The target is an NAD/NADP transhydrogenase alpha subunit-like protein from Azospirillaceae.

Target sequence: MLDFRTHDDSMGQSTPTIEPSDSRHVIALAAGVPKVATVPTGARRVLISATADVWLQYGAAAALPTGDVLTGSAPELNPSARMVKGIPSLGLVSATECLVNLCFYG

Starting binder sequence: SNAENSLRAYASSFAFLARNTDDPEKRRAFRRAARRLRRILARGDERLMRRADRLFQRLERRFERENGPDGGSKEDMYRMARAFMDFARRQ

Predicted structure:
Amino acid sequence: MLDFRTHDDSMGQSTPTIEPSDSRHVIALAAGVPKVATVPTGARRVLISATADVWLQYGAAAALPTGDVLTGSAPELNPSARMVKGIPSLGLVSATECLVNLCFYG
Amino acid sequence: SNAENSLRAYASSFAFLARNTDDPEKRRAFRRAARRLRRILARGDERLMRRADRLFQRLERRFERENGPDGGSKEDMYRMARAFMDFARRQ
Repeated sequence: MLDFRTHDDSMGQSTPTIEPSDSRHVIALAAGVPKVATVPTGARRVLISATADVWLQYGAAAALPTGDVLTGSAPELNPSARMVKGIPSLGLVSATECLVNLCFYG
Repeated sequence: SNAENSLRAYASSFAFLARNTDDPEKRRAFRRAARRLRRILARGDERLMRRADRLFQRLERRFERENGPDGGSKEDMYRMARAFMDFARRQ
């Protein structure tokens, strides 16, 4: 699994570019049907994108929110990138049929 | 992941599906499953919650083996709702 590295410019400053992941997954979601994706062994970071709004939960199944969730444990809407070291799974759910792309890095 | 979070996710999903399913039989099954899960969660019966969560995990694995890339469909959720209600009656 490729390491998540930024690349330096000619002045030694880190740029916003990274290499494509060699551990890319697509998960199909039916509207309202949750899925749990396994985080691959050795993964430390993930890039996340989807064709519709997606709720993510870390280490558990994701629940579609129906109102206020003020406990601090709410699922996250449309995260783009997260550290996942020590997290065994990502819970996914959407109110809309869609595809979720997960790109893992070491 | 704990059993309580898993059951809350399924209860929310069954409730969503009940509101978004035209078939009366499936709609009733989803509604009944959501309602029963909410009762289990409200009572806080940890042993029953863990048993229900294990049932859902077993069914997900079974449906994935049977359906392959088509797994995780609304039809699988209907089958899950019915199996859960059978399980709940035996408790």

Every structure and binding effect described here is a computed prediction, and none has been measured.

In the first trial, the binder takes the mutation Ser13Arg, and the predicted outcome is a large loss in target engagement. Ser13, on helix 1, hydrogen-bonds to the backbone of target Gly32 and lies against target Pro34. With arginine, the complex cannot be modelled reliably, probably because so long a side chain cannot fit this close to the target's backbone.

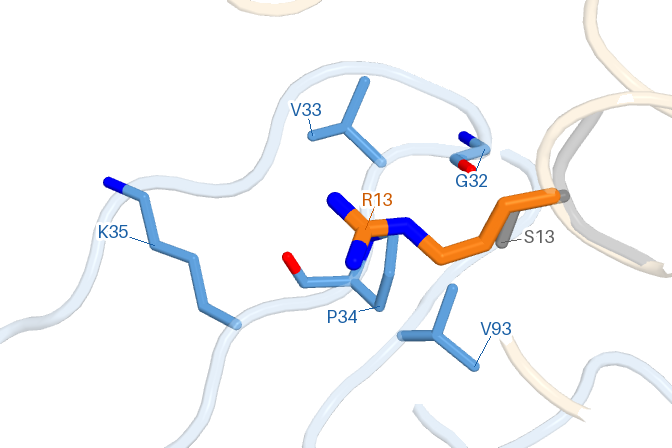
Ser13Arg, overlaid on the earlier pose near target Gly32 and Pro34, with the old side chain gray, the new one orange and target residues blue. Throughout, dashed lines are the polar contacts of just the one model drawn; the text goes by what most predictions agree on, which may be fewer bonds.

Relative to the baseline, still the starting design, Ser1His with Ala9Glu seems to strongly disfavor modelled complex formation. Binder Ser1 has no stable contact, whereas Ala9 nestles against the target's Ala61, Ala62 and Ala63. No dependable pose emerges. A charge against those alanines is the likelier cause, though neither mutation is tested alone.

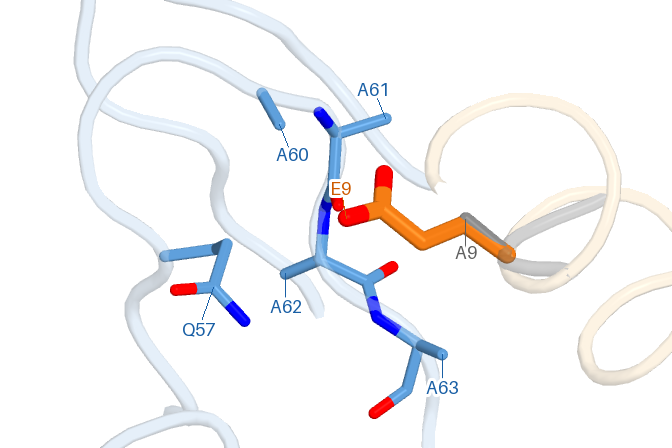
Ala9Glu, overlaid on the earlier pose beside target Ala61, Ala62 and Ala63.

Next, Ser6Thr with Lys74Pro is predicted to strengthen binding. Binder position 6 only grazes target Ala61, before and after. On helix 4, Lys74 merely brushes target Ala30 and Val33, while proline packs against Ala30. A compact ring may suit that nonpolar patch, but the credit is shared, and both mutations enter the baseline.

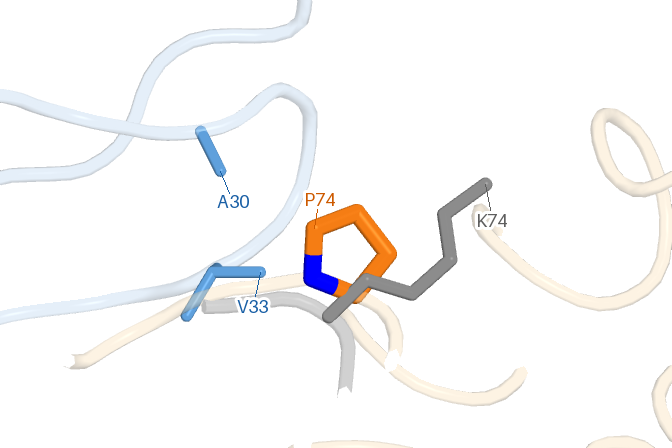
Lys74Pro with target Ala30 and Val33.

For Ala9His with Ser73Gly, the computed outcome is a steep loss, and the binder's placement becomes uncertain. Histidine puts a ring where Ala9 fits against target Ala61 and Ala63, and glycine may loosen the binder loop where Ser73 skims target Val33. Either could be responsible.

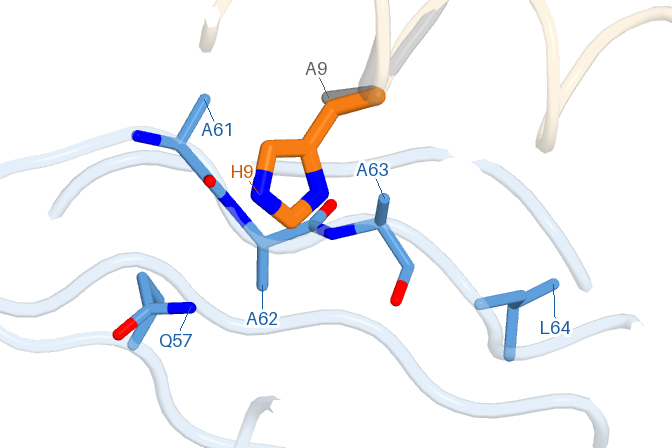
Ala9His, overlaid on the earlier pose near target Ala61 and Ala63.

Arg8Phe with Ser73Ile appears to set predicted complex formation far back. Binder Arg8 only brushes target Ala63, and Ser73 is just as marginal. The variant has no reliable pose, which these light contacts do not explain.

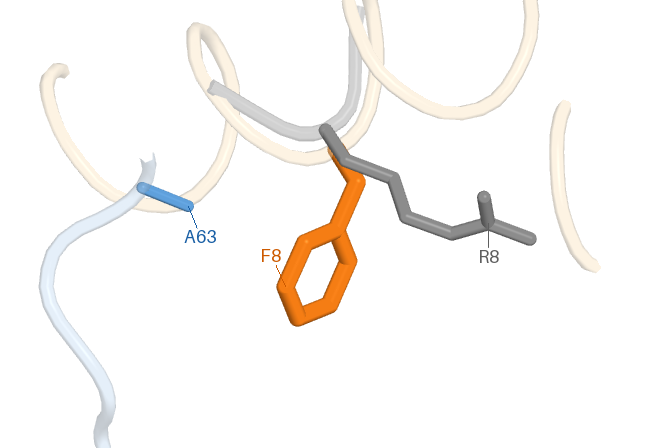
Arg8Phe with target Ala63.

Phe16Trp is predicted to weaken binding greatly. Phe16, on binder helix 1, rests among the target's Ala31, Gly32, Leu64 and Ala95, a largely nonpolar site. Tryptophan leaves the pose unresolved, suggesting that its larger ring system does not fit there.

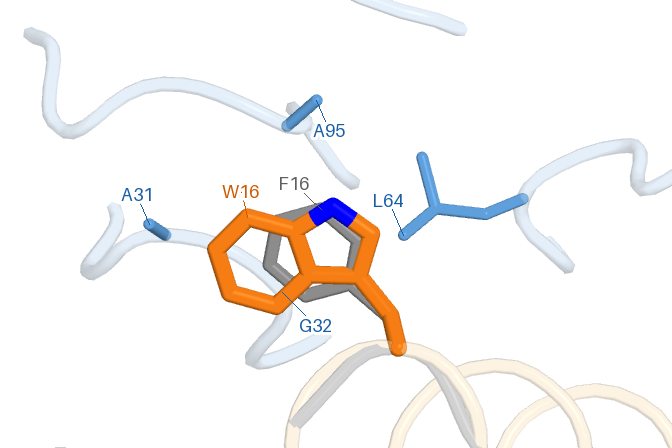
Phe16Trp, overlaid on the earlier pose among target Ala31, Gly32, Leu64 and Ala95.

The modelled outcome of Ser73Asn is a large loss, again without a trustworthy pose. The binder serine's faint contact with target Val33 hardly accounts for this, so it may be helping to shape its own loop. If so, position 73 could also have contributed to the losses in the paired trials.

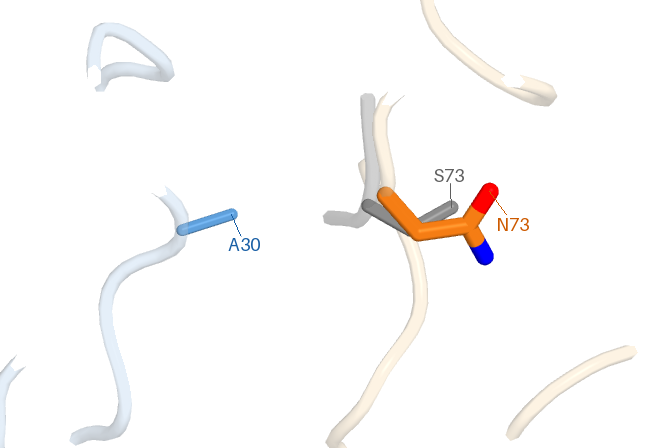
Ser73Asn with target Ala30.

Against the baseline, Phe16Thr seems to disfavor complex formation, and the prediction settles on no clear pose. Small, polar threonine presumably cannot cover the surface that the phenyl ring spans between target Ala31 and Leu64.

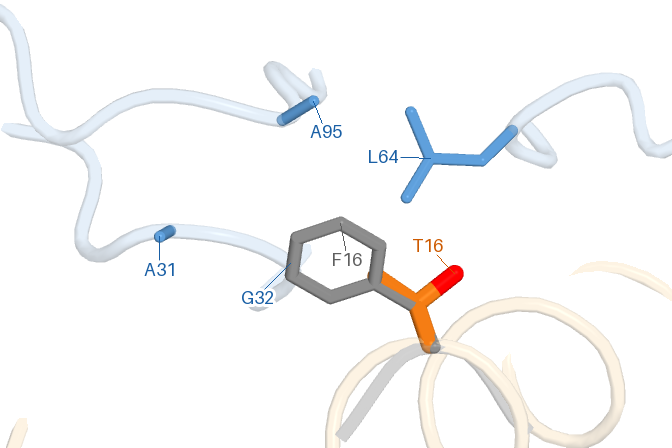
Phe16Thr, overlaid on the earlier pose among target Ala31, Gly32, Leu64 and Ala95.

Gly72Pro with Pro74Ala is expected to weaken binding. In the binder loop, Gly72 lightly touches target Ala30, Val33 and Lys35. Its replacement packs against Val33, and binder Asp70 gains a backbone hydrogen bond to Lys35. But Ala74 gives up proline's packing with Ala30 and only skims Val33. That loss, or a stiffer loop, may outweigh the new contacts.

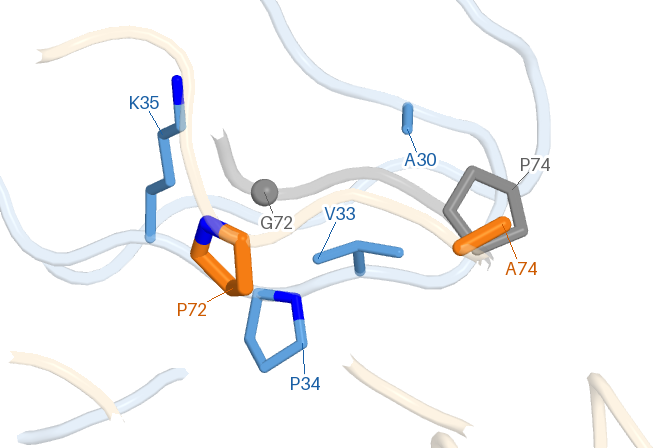
Gly72Pro and Pro74Ala with target Ala30, Val33, Pro34 and Lys35.

With Asn5Arg and Gly72Ile, predicted engagement falls sharply, and no pose can be trusted. Binder Asn5 lies against target Ala60, where arginine may be too bulky, and isoleucine may restrict a loop that relies on glycine's flexibility. The trial cannot separate the two.

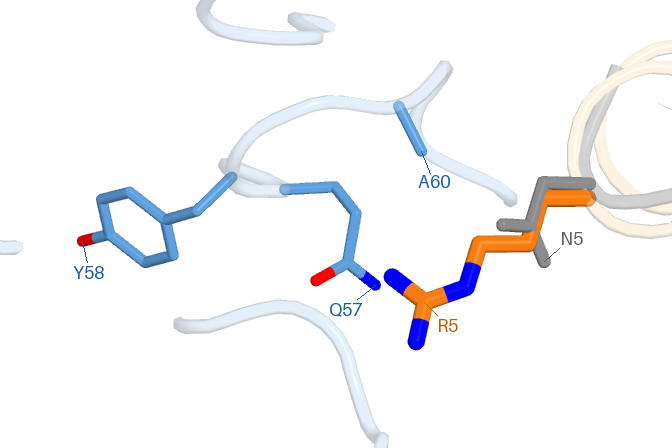
Asn5Arg with target Gln57, Tyr58 and Ala60.

Phe16Ala appears to work heavily against modelled complex formation. Removing the ring strips away most of what meets target Ala31, Gly32, Leu64 and Ala95, and the pose becomes uncertain. With both larger and smaller residues losing, the site seems to need a close match in shape.

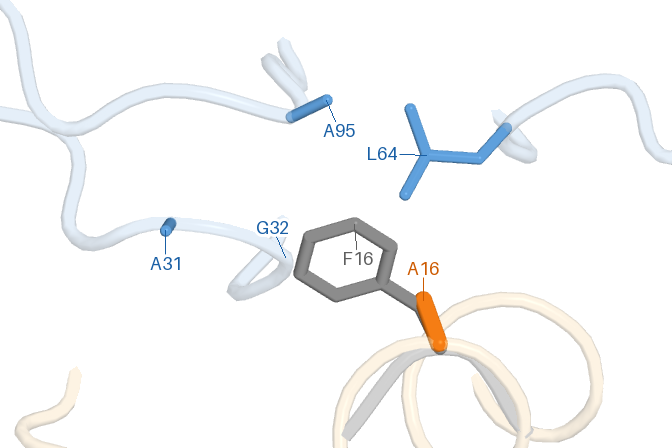
Phe16Ala, overlaid on the earlier pose among target Ala31, Gly32, Leu64 and Ala95.

Glu60Gln is predicted to strengthen binding. On binder helix 3, Glu60 has no lasting contact, but glutamine packs against Val36, in a target strand, and hydrogen-bonds to its backbone. An amide can donate a hydrogen bond where a carboxylate cannot, which may explain the gain. Helix 1 adjusts too: binder Asn2 takes over from Asn5 against target Ala60, while Asn2 and Thr6 hydrogen-bond to the backbones of target Gly59 and Ala61, respectively. Gln60 joins the baseline.

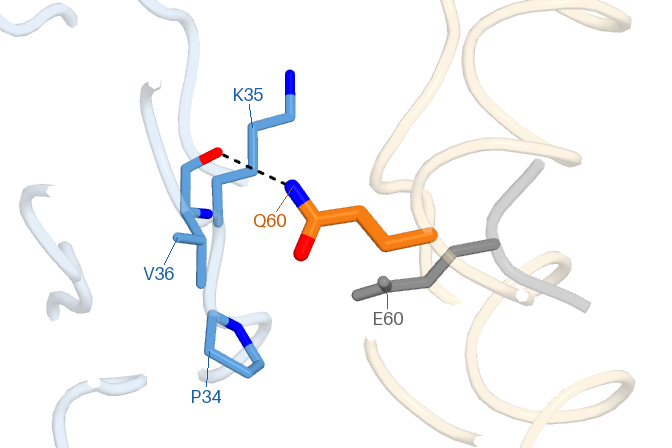
Glu60Gln with target Pro34, Lys35 and Val36.

The computed outcome of Ser12Thr with Gln57Leu is a large improvement. Binder Ser12 hydrogen-bonds to the backbone of target Leu64, and threonine trades that bond for packing against the same residue. On helix 3, Gln57 has no steady partner, whereas leucine packs against target Val36. Binder Gln60 also gains packing with target Lys35, while Pro74 loses packing with target Val33. Added nonpolar contact on both helices plausibly drives the gain, though we cannot apportion it. Both mutations are carried forward.

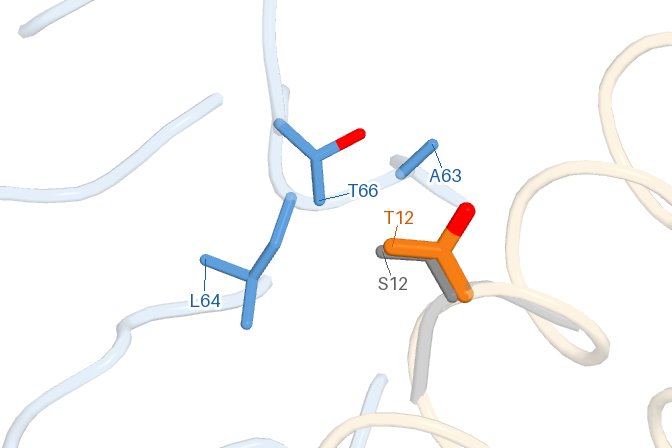
Ser12Thr with target Ala63, Leu64 and Thr66.

Relative to this baseline, Phe16Gln with Leu57Met seems to disfavor the modelled complex. Methionine still packs against target Val36, but glutamine exchanges the ring's broad packing for a hydrogen bond to the backbone of target Leu64. Binder Thr12 shifts from Leu64 to target Ala63, and Pro74 regains target Val33, while binder Asn2 and Ala9 lose packing with target Ala60 and Ala63, respectively. The missing ring is the likelier cause, although methionine may contribute.

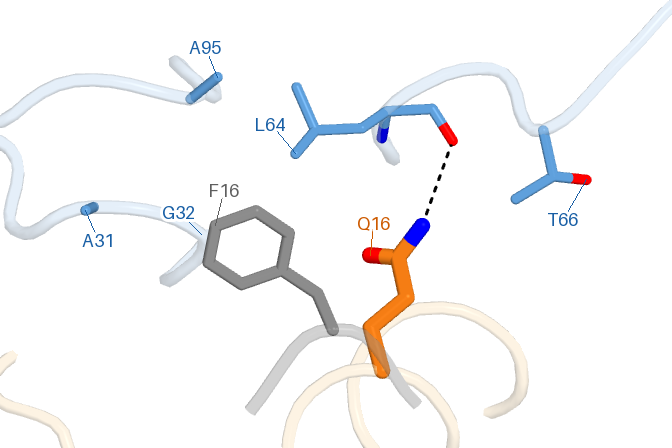
Phe16Gln with target Ala31, Gly32, Leu64, Thr66 and Ala95.

Thr12Ala with Phe16Lys is predicted to weaken binding substantially. Alanine loses threonine's hold on target Leu64, and lysine only grazes target Gly32 and Ala95. Binder Leu17 and Met77 also lose packing with target Val33 and Pro34, respectively. Removing nonpolar surface at two neighboring sites probably loosens the wider interface.

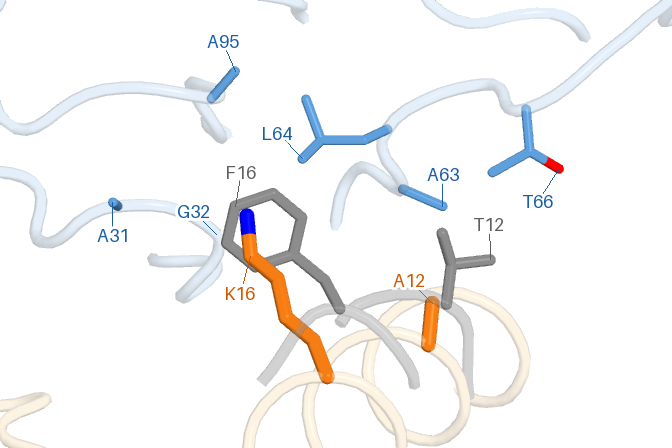
Phe16Lys and Thr12Ala with target Ala31, Gly32, Ala63, Leu64, Thr66 and Ala95.

For Phe16Ile with Gln60Glu, the predicted outcome is a large loss, and the binder adopts a different pose. Ile16 now meets target Tyr58 and Ile87, away from phenylalanine's site. Glu60 forms a salt bridge with target Lys85 in place of glutamine's contacts with Lys35 and Val36. Changing both anchors together apparently undoes the original arrangement, and the new contacts do not compensate.

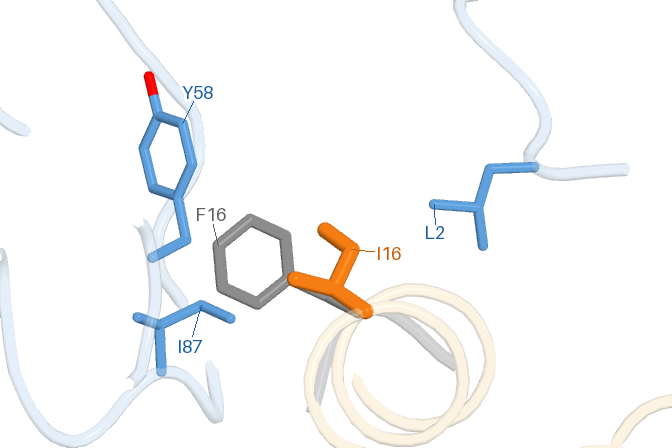
Phe16Ile, with the old binder overlaid on the new pose, near target Leu2, Tyr58 and Ile87.

The best design overall therefore carries Ser6Thr, Ser12Thr, Gln57Leu, Glu60Gln and Lys74Pro. It is predicted to bind far better than the starting design, with a confidently modelled interface.

Final binder sequence: SNAENTLRAYATSFAFLARNTDDPEKRRAFRRAARRLRRILARGDERLMRRADRLFLRLQRRFERENGPDGGSPEDMYRMARAFMDFARRQ

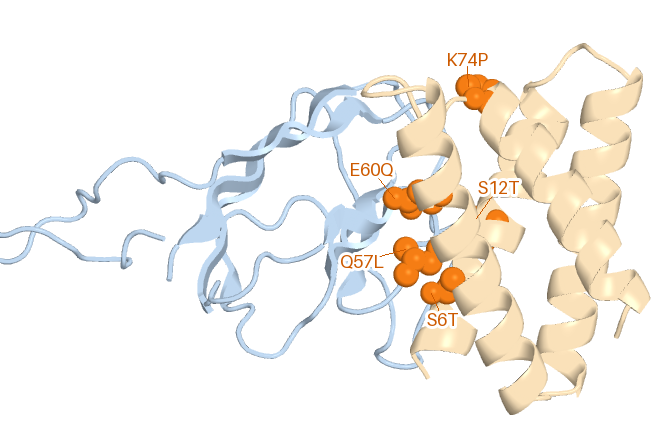
The final complex, with the target pale blue, the binder pale orange and the side chains that differ from the start as orange spheres.

So what does this target want? The predictions favor a close, largely nonpolar fit against its loops, supported by hydrogen bonds to its backbone. On binder helix 1, they favor phenylalanine at 16 among target Ala31, Gly32, Leu64 and Ala95, and a small serine at 13 against target Gly32 and Pro34. Paired trials also point to alanine at 9 and threonine at 12. Binder Asn2 and Thr6 bond to the backbone of target Gly59 and Ala61, while Tyr10, Leu17 and Met77 cover target Val33 and Pro34.

Along the target's strands, the predictions favor a neutral amide at binder position 60 and, on paired evidence, leucine at 57, both against target Val36. Binder Arg61 hydrogen-bonds to target Thr38, and the backbone of Gly71 to target Lys35. Nearby, the favored design keeps Gly72, Ser73 and Pro74, even though their direct contacts are limited.

The predictions argue against replacing Phe16, putting bulk or charge at binder positions 9 and 13, restoring the acid at 60, or disturbing the loop at 72 and 73.